Reshaping a minibinder against a Bacillaceae head-tail adaptor protein

A phenylalanine sits on a strand of the head-tail adaptor protein from Bacillaceae, offering an aromatic ring among valines and charged side chains. This site was the target of a 69-residue helical minibinder.

Target sequence: MNPSKYRNRIAIGSFENFRNPVTKIVQKKFSTFYECWSAVVEPTNWQSFKVAVERAEARIFFEIRYVEGIKPGMLVSFKDKHFEIEEVKPDFQYKRETVLQCKGVVINES

Starting binder: NWLTTLFYLLKKKNKKKIKKYIKKIIKKKKKKNIFIIKYLILQIYFKTKKKDKKFKKFLYRLYKYVKKK

Predicted starting complex, target first:
């Protein structure tokens, strides 16, 4: 095992509705549930992948140390982008790591 | 193209052929190929139905084996 592979900082959380008390406008604000180091498996050099993934949407995977409470629908904030968690690898009896399957999302955060 | 062959083997769920073929590709120790294999294994893992626990377990063990390389 290469323990140094967890070199990317991510935040896992969700957008919460926040009502501006002055304007009365509901705005979305990212609320962090958990921050951690992650290994990232992403399709950054896809020319050789084309045949393998032509029929599927591109996905990004985050591998982190085991943590409970992460559910589909939550977001991963990484490199100023938000990625929606589609699936979480089920808890294993040994609680070693968690793998998140995410799709790319561009969120208007303002 | 080794990607097409690997994808075909993964769809057939032939554990022995998948393991043999991945070991052959990894033996060449090209990091780009290892990265591609890791991504494909995870993609298939999440596409595999939850009821097929034996194959999902095989895929995840295979992923862990490949990432050590």

All structures and effects described here came from computer models, and none was checked by experiment.

Initially, the binder's third helix laid Tyr39, Leu42 and Phe46 against that ring, target Phe61, while its fourth helix reached target Glu63 and Glu97. Each variant was compared with the parent, the best design up to that point. Every swap refers to a binder residue.

The first variant, Asn1Asp with Tyr45Ile and Lys47Glu, was predicted to impair binding. Binder Tyr45 had rested on target Lys89, whereas Lys47 only grazed the target and Asn1 made no lasting contact. The variant could not be placed reliably, leaving the lost ring as one possible cause.

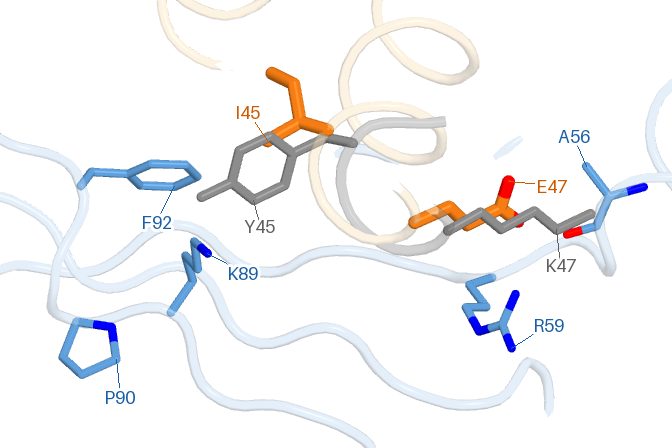
Tyr45Ile and Lys47Glu near target Ala56 and Lys89, with old side chains gray, new ones orange and target residues blue. Throughout, dashed lines are the polar contacts of just the one model drawn; the text goes by what most predictions agree on, which may be fewer bonds.

Thr5Ile, Asn14Asp and Gln43Asn together also impaired predicted binding, and no convincing complex emerged. Only binder Gln43 had touched the target, lightly, at Val53 and Phe61, so the contacts offered little explanation.

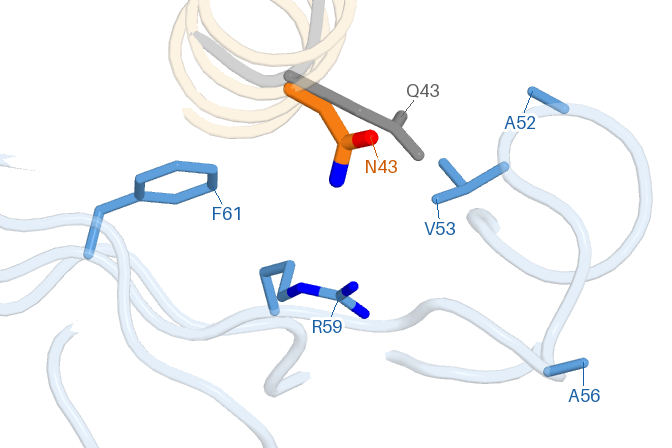
Gln43Asn near target Val53 and Phe61.

Leu42Lys with Phe46Tyr was predicted to impair binding. Binder Leu42 had nestled against target Val41, Phe61 and Val99, and Phe46 had spanned Phe61, Glu87, Lys89, Val99 and Gln101. The new arrangement was uncertain, but burying a charge or a hydroxyl against greasy side chains would plausibly cost the water contacts those groups prefer.

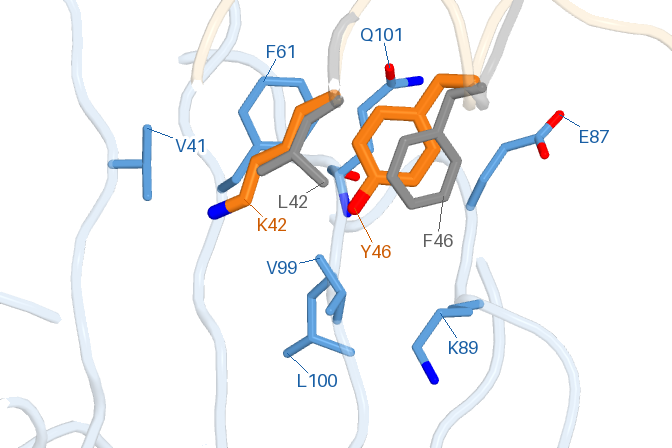
Leu42Lys and Phe46Tyr, laid onto the parent's pose, beside target Val41, Phe61 and Val99.

Modelled binding suffered with Lys47Met, Tyr63Arg and Lys67Met. In the parent, target Glu63 had taken a hydrogen bond from binder Tyr63 and a salt bridge from Lys67. Methionine cannot form that bridge, which may have mattered, although the variant had no dependable pose to inspect.

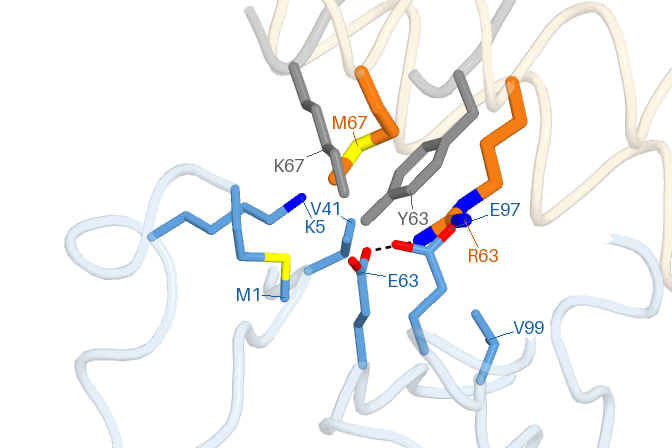
Tyr63Arg and Lys67Met near target Lys5, Glu63 and Glu97.

Lys64Arg with Lys67Arg was predicted to improve binding greatly. Binder Lys64 had merely sat near the like charge of target Arg96; Arg64 remained close, but packed against it and formed a salt bridge with Glu97. Binder Arg67 kept the bridge to target Glu63 and added a backbone hydrogen bond with Lys5, while binder Leu3 met target Phe49. Arginine's broad, flat tip can both stack and donate several hydrogen bonds, which probably suited this charged edge. This variant became the parent.

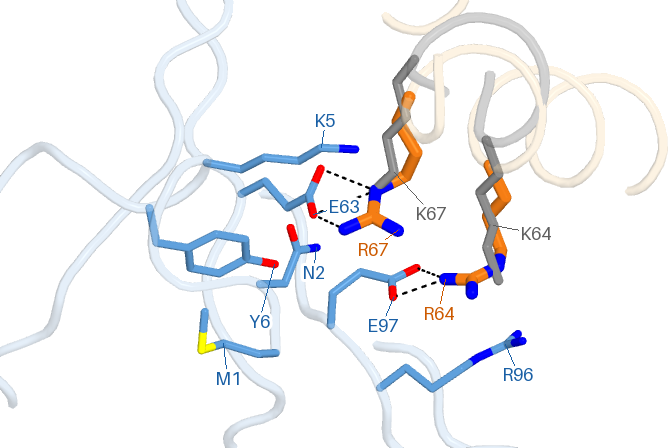
Lys64Arg and Lys67Arg among target Lys5, Glu63, Arg96 and Glu97.

A large predicted impairment followed Leu40Phe with Leu42Ile, and the binder found no reliable position. Its Leu40 had made no steady contact, but Leu42 had lain in the hydrophobic centre. Isoleucine is equally greasy yet branches nearer the backbone, so shape may have mattered, though the added phenylalanine could also have been responsible.

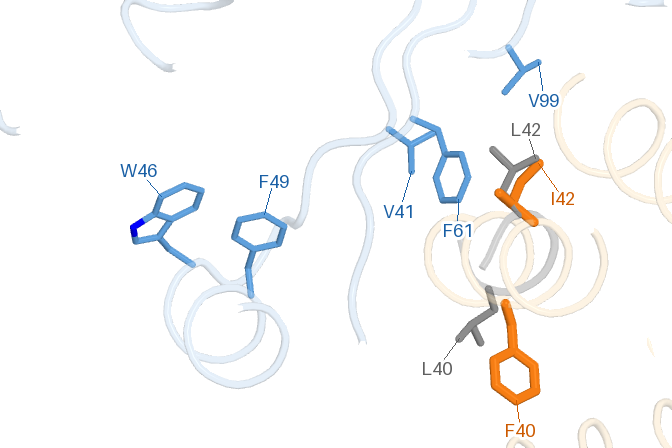
Leu40Phe and Leu42Ile near target Val41, Phe49, Phe61 and Val99.

Tyr39His, Tyr45Arg and Phe46His were predicted to impair binding severely. Binder Tyr39 had covered a patch including target Val41, Pro43 and Phe61 and hydrogen-bonded to the backbone of Arg59. Smaller, more polar histidines probably could not replace this ring and that of Phe46, and Tyr45 was gone too. No trustworthy complex was obtained.

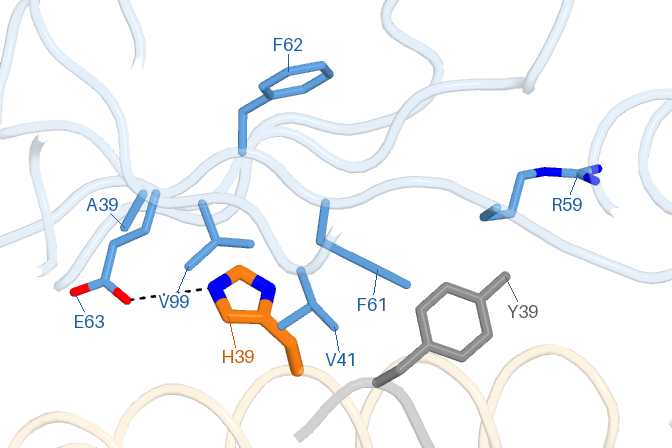
Tyr39His near target Val41, Arg59 and Phe61.

Phe7Asn, Leu40Val and Lys68Glu left predicted binding essentially unchanged. Binder Glu68 formed a salt bridge with target Lys5, and Arg67 gained one with Glu97. However, Arg67 lost its backbone hydrogen bond, and contacts with target Trp46 and Phe49 disappeared. Gains and losses may have cancelled, and the parent was retained.

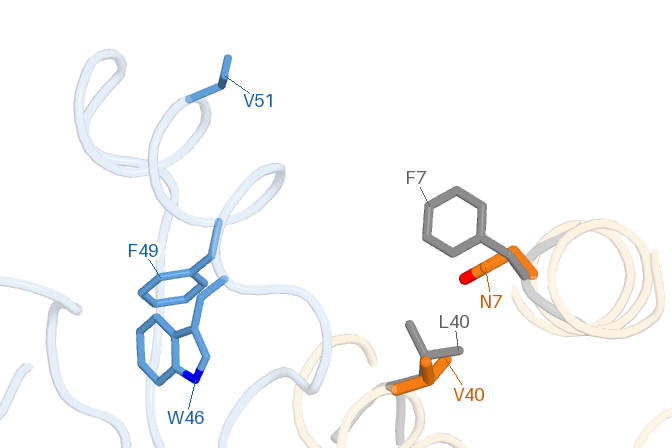
Phe7Asn and Leu40Val near target Trp46, Phe49 and Val51.

Phe35Asn, Arg61Asn and Lys68Asp were predicted to improve binding. Binder Phe35 had no steady contact in this parent, and Asn35 just brushed target Val41 and Thr44. Position 61 stayed clear of the target, and position 68 still only skimmed target Lys5. Binder Arg67 gained a bridge to target Glu97, while some packing was lost elsewhere. These contacts explained little, although less positive charge near the target's basic residues may have helped. All three swaps were carried forward.

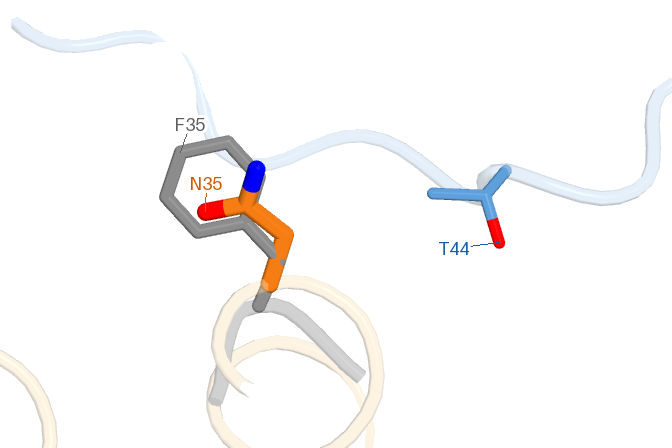
Phe35Asn beside target Thr44.

With Phe46Gln, Tyr60Ala and Asp68Tyr, predicted binding was strongly impaired. The binder shifted, and Gln46 met target Glu57 and Arg59 instead of the patch around Phe61. Binder Tyr60 had packed on target Lys89, Glu97 and Val99 and hydrogen-bonded to Glu97; Ala60 reached only Phe92. Binder Arg64 also lost its salt bridge. The two rings had probably helped hold the helices in register.

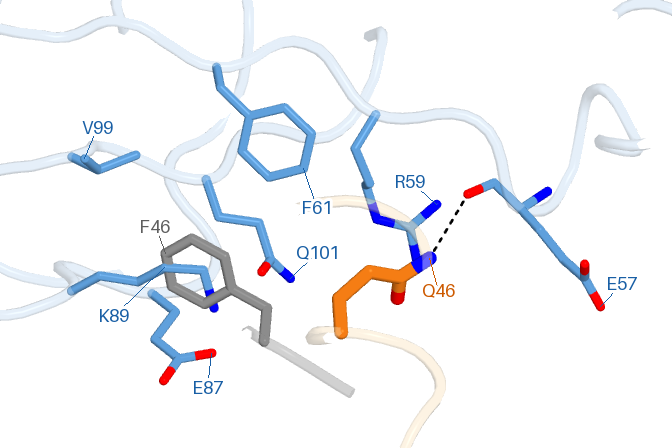
Phe46Gln with target Glu57, Arg59, Phe61 and Val99.

Phe7Ile with Lys56Leu improved predicted binding. Position 7 made no steady contact before or after, but Leu56 packed on target Phe92, which Lys56 had not engaged. Binder Tyr45 now also lay against Phe92 and made hydrogen bonds involving the backbone at target Lys89 and Pro90. A nonpolar neighbour for the loop's aromatic ring plausibly settled this side of the interface. The pair entered the parent.

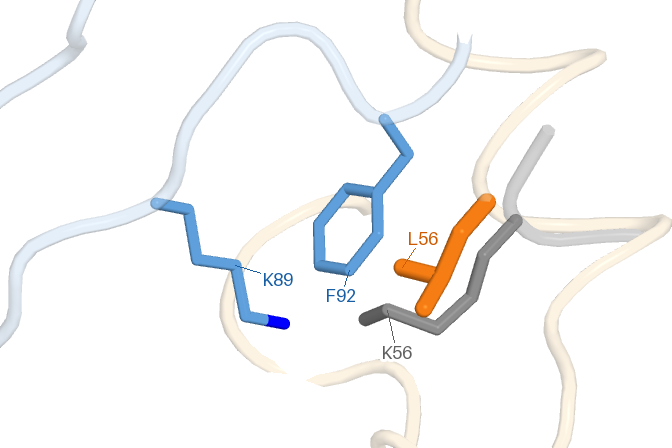
Lys56Leu beside target Lys89 and Phe92.

Gln43Lys with Phe46Val was predicted to impair binding. Binder Lys43 packed on target Phe61 as glutamine had, but Val46 no longer reached target Lys89 or Val99, and binder Tyr45 lost its hydrogen bonds. Valine was hydrophobic but apparently too short to span the patch.

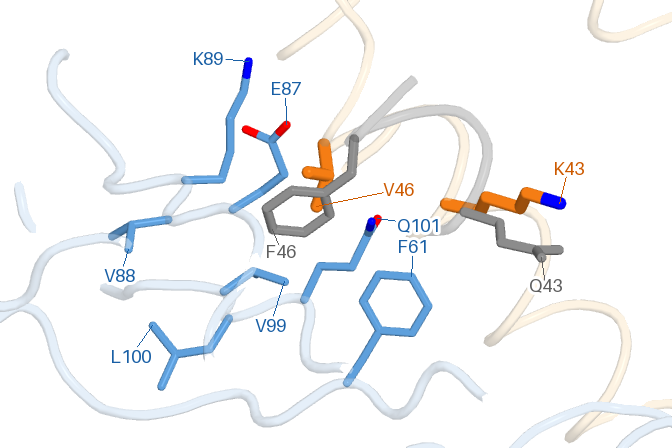
Gln43Lys and Phe46Val facing target Phe61, Glu87, Val99 and Gln101.

Predicted binding was heavily impaired by Phe46Gly with Tyr60Met. Glycine, lacking a side chain, scarcely met target Glu87, Lys89 and Gln101, and may also have loosened the helix. Binder Met60 made only glancing contacts and lost tyrosine's hydrogen bond to target Glu97. The hydrogen bonds of binder Tyr45 went as well.

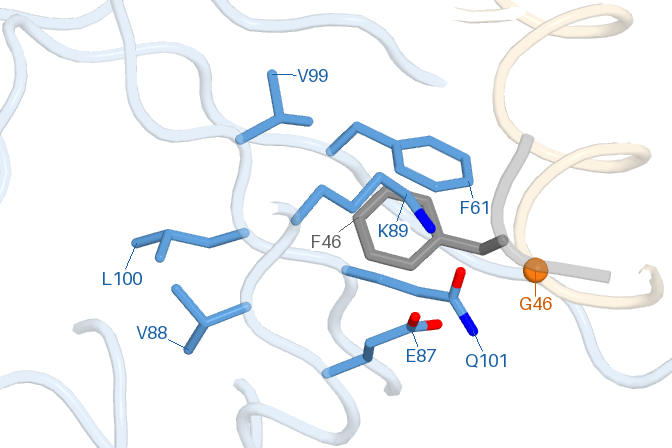
Phe46Gly opposite target Phe61, Lys89, Val99 and Gln101.

Lys15Pro, Tyr21Leu and Lys57Ile were predicted to improve binding. Positions 15 and 21, in the second helix, stayed off the interface. Binder Lys57 had grazed target Phe92, whereas Ile57 packed on Gln93, and binder Asn61 gained a hydrogen bond to target Arg96. Closer fit along this loop was a likely contributor, though the distant swaps could have acted through the fold. This became the new parent.

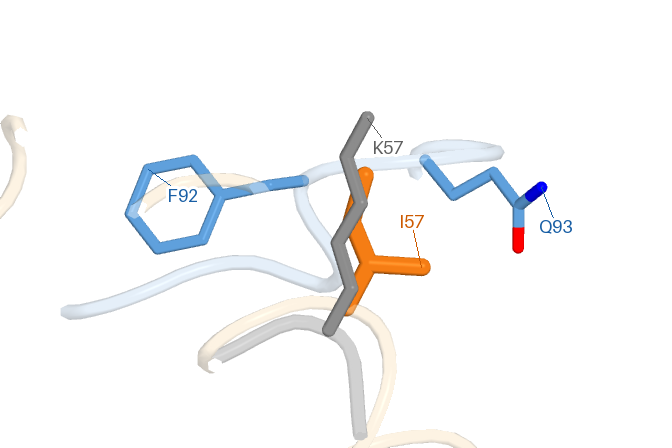
Lys57Ile beside target Phe92 and Gln93.

Leu42Trp, Tyr45Gln and Tyr63Ile sharply impaired predicted binding and left the pose unresolved. Tryptophan may have been too bulky for the space leucine had filled. The other swaps removed binder Tyr45 from target Phe92 and Tyr63 from target Val41 and Glu63, so no single cause could be assigned.

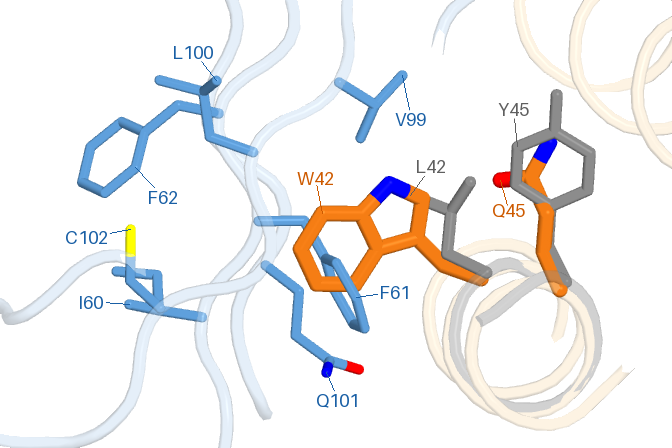
Leu42Trp and Tyr45Gln, laid onto the parent's pose, near target Phe61, Val99 and Gln101.

Tyr39Ala with Tyr45Leu was likewise predicted to impair binding badly, with no credible placement. Each tyrosine had combined ring packing with a hydrogen bond to the target's backbone, at Arg59 and Pro90 respectively. Neither replacement side chain could offer that combination.

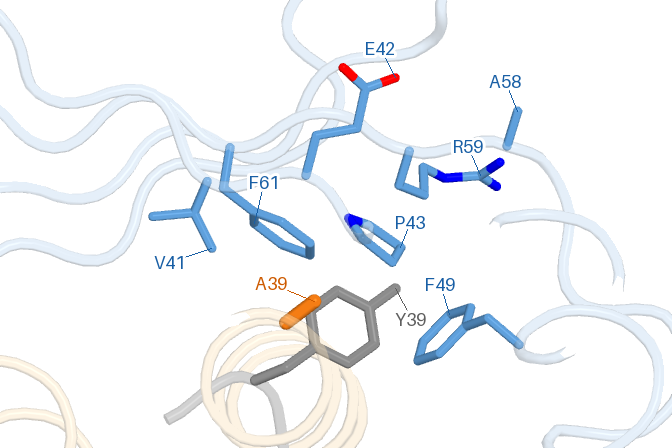
Tyr39Ala near target Val41, Pro43, Arg59 and Phe61.

Tyr45Arg with Asn61Lys caused a large impairment in predicted binding. Binder Arg45 only skimmed target Lys89, Pro90 and Val99, without tyrosine's hydrogen bonds or its packing on Phe92. Binder Asn61 had hydrogen-bonded to target Gln93 and Arg96, but Lys61 held no contact. Both swaps added positive charge near basic target residues, which was probably unwelcome.

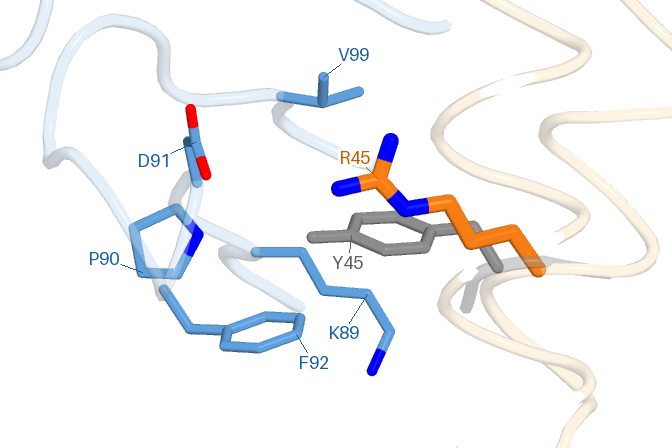
Tyr45Arg beside target Lys89, Pro90 and Phe92.

Tyr39Arg, Tyr60Met and Tyr63Val were predicted to impair binding greatly. Binder Arg39 kept the hydrogen bond to the backbone of target Arg59, but packed only on Val41. Met60 and Val63 lost the hydrogen bonds to target Glu97 and Glu63. Binder Arg64 gained a salt bridge with target Asp91, yet polar contacts apparently could not make up for three missing tyrosines.

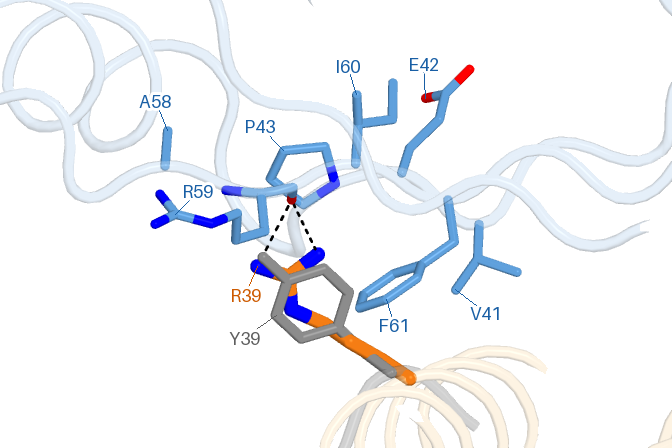
Tyr39Arg near target Val41, Pro43, Arg59 and Phe61.

Leu56Gln with Asn61Arg impaired predicted binding. Binder Gln56 just brushed target Phe92, where leucine had packed, and Arg61 grazed Tyr94 in place of asparagine's hydrogen bonds. Binder Tyr45 again lost its grip on the loop, suggesting that these contacts supported one another.

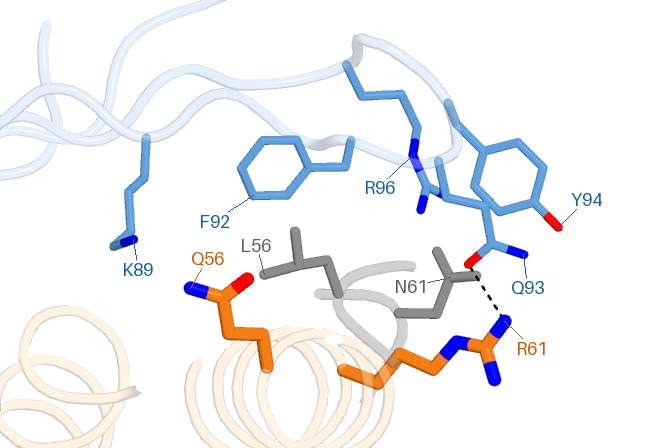
Leu56Gln and Asn61Arg along target Phe92, Gln93, Tyr94 and Arg96.

The best design was therefore the parent that arose with Lys15Pro, Tyr21Leu and Lys57Ile. It also carried Phe7Ile, Phe35Asn, Lys56Leu, Arg61Asn, Lys64Arg, Lys67Arg and Lys68Asp. Its interface was modelled with confidence, and its predicted binding was far better than that of the starting design.

Final binder: NWLTTLIYLLKKKNPKKIKKLIKKIIKKKKKKNINIIKYLILQIYFKTKKKDKKFLIFLYNLYRYVRDK

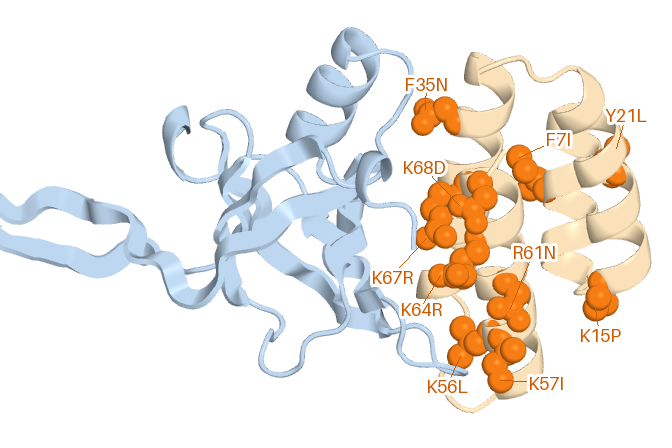
The final complex, with the target pale blue, the binder pale orange and side chains that differ from the start as orange spheres.

Since swaps always came in groups, the preferences at individual positions remained inferences. The predictions favored a hydrophobic centre of binder Tyr39, Leu42 and Phe46 over target Val41, Phe61 and Val99. Around it they favored tyrosines at binder positions 45, 60 and 63, each able to pack while hydrogen-bonding to the target, at the Pro90 backbone, Glu97 and Glu63 respectively.

Along the target loop bearing Phe92, Gln93 and Arg96, the models preferred nonpolar side chains at binder positions 56 and 57 and a small, neutral hydrogen-bonding one at 61. At the charged edge they preferred arginines at 64 and 67 for the target's glutamates, with Asp68 opposite target Lys5. They disfavored variants that shrank, enlarged or charged the central side chains, replaced the interface tyrosines, or put positive charge at binder positions 45 and 61.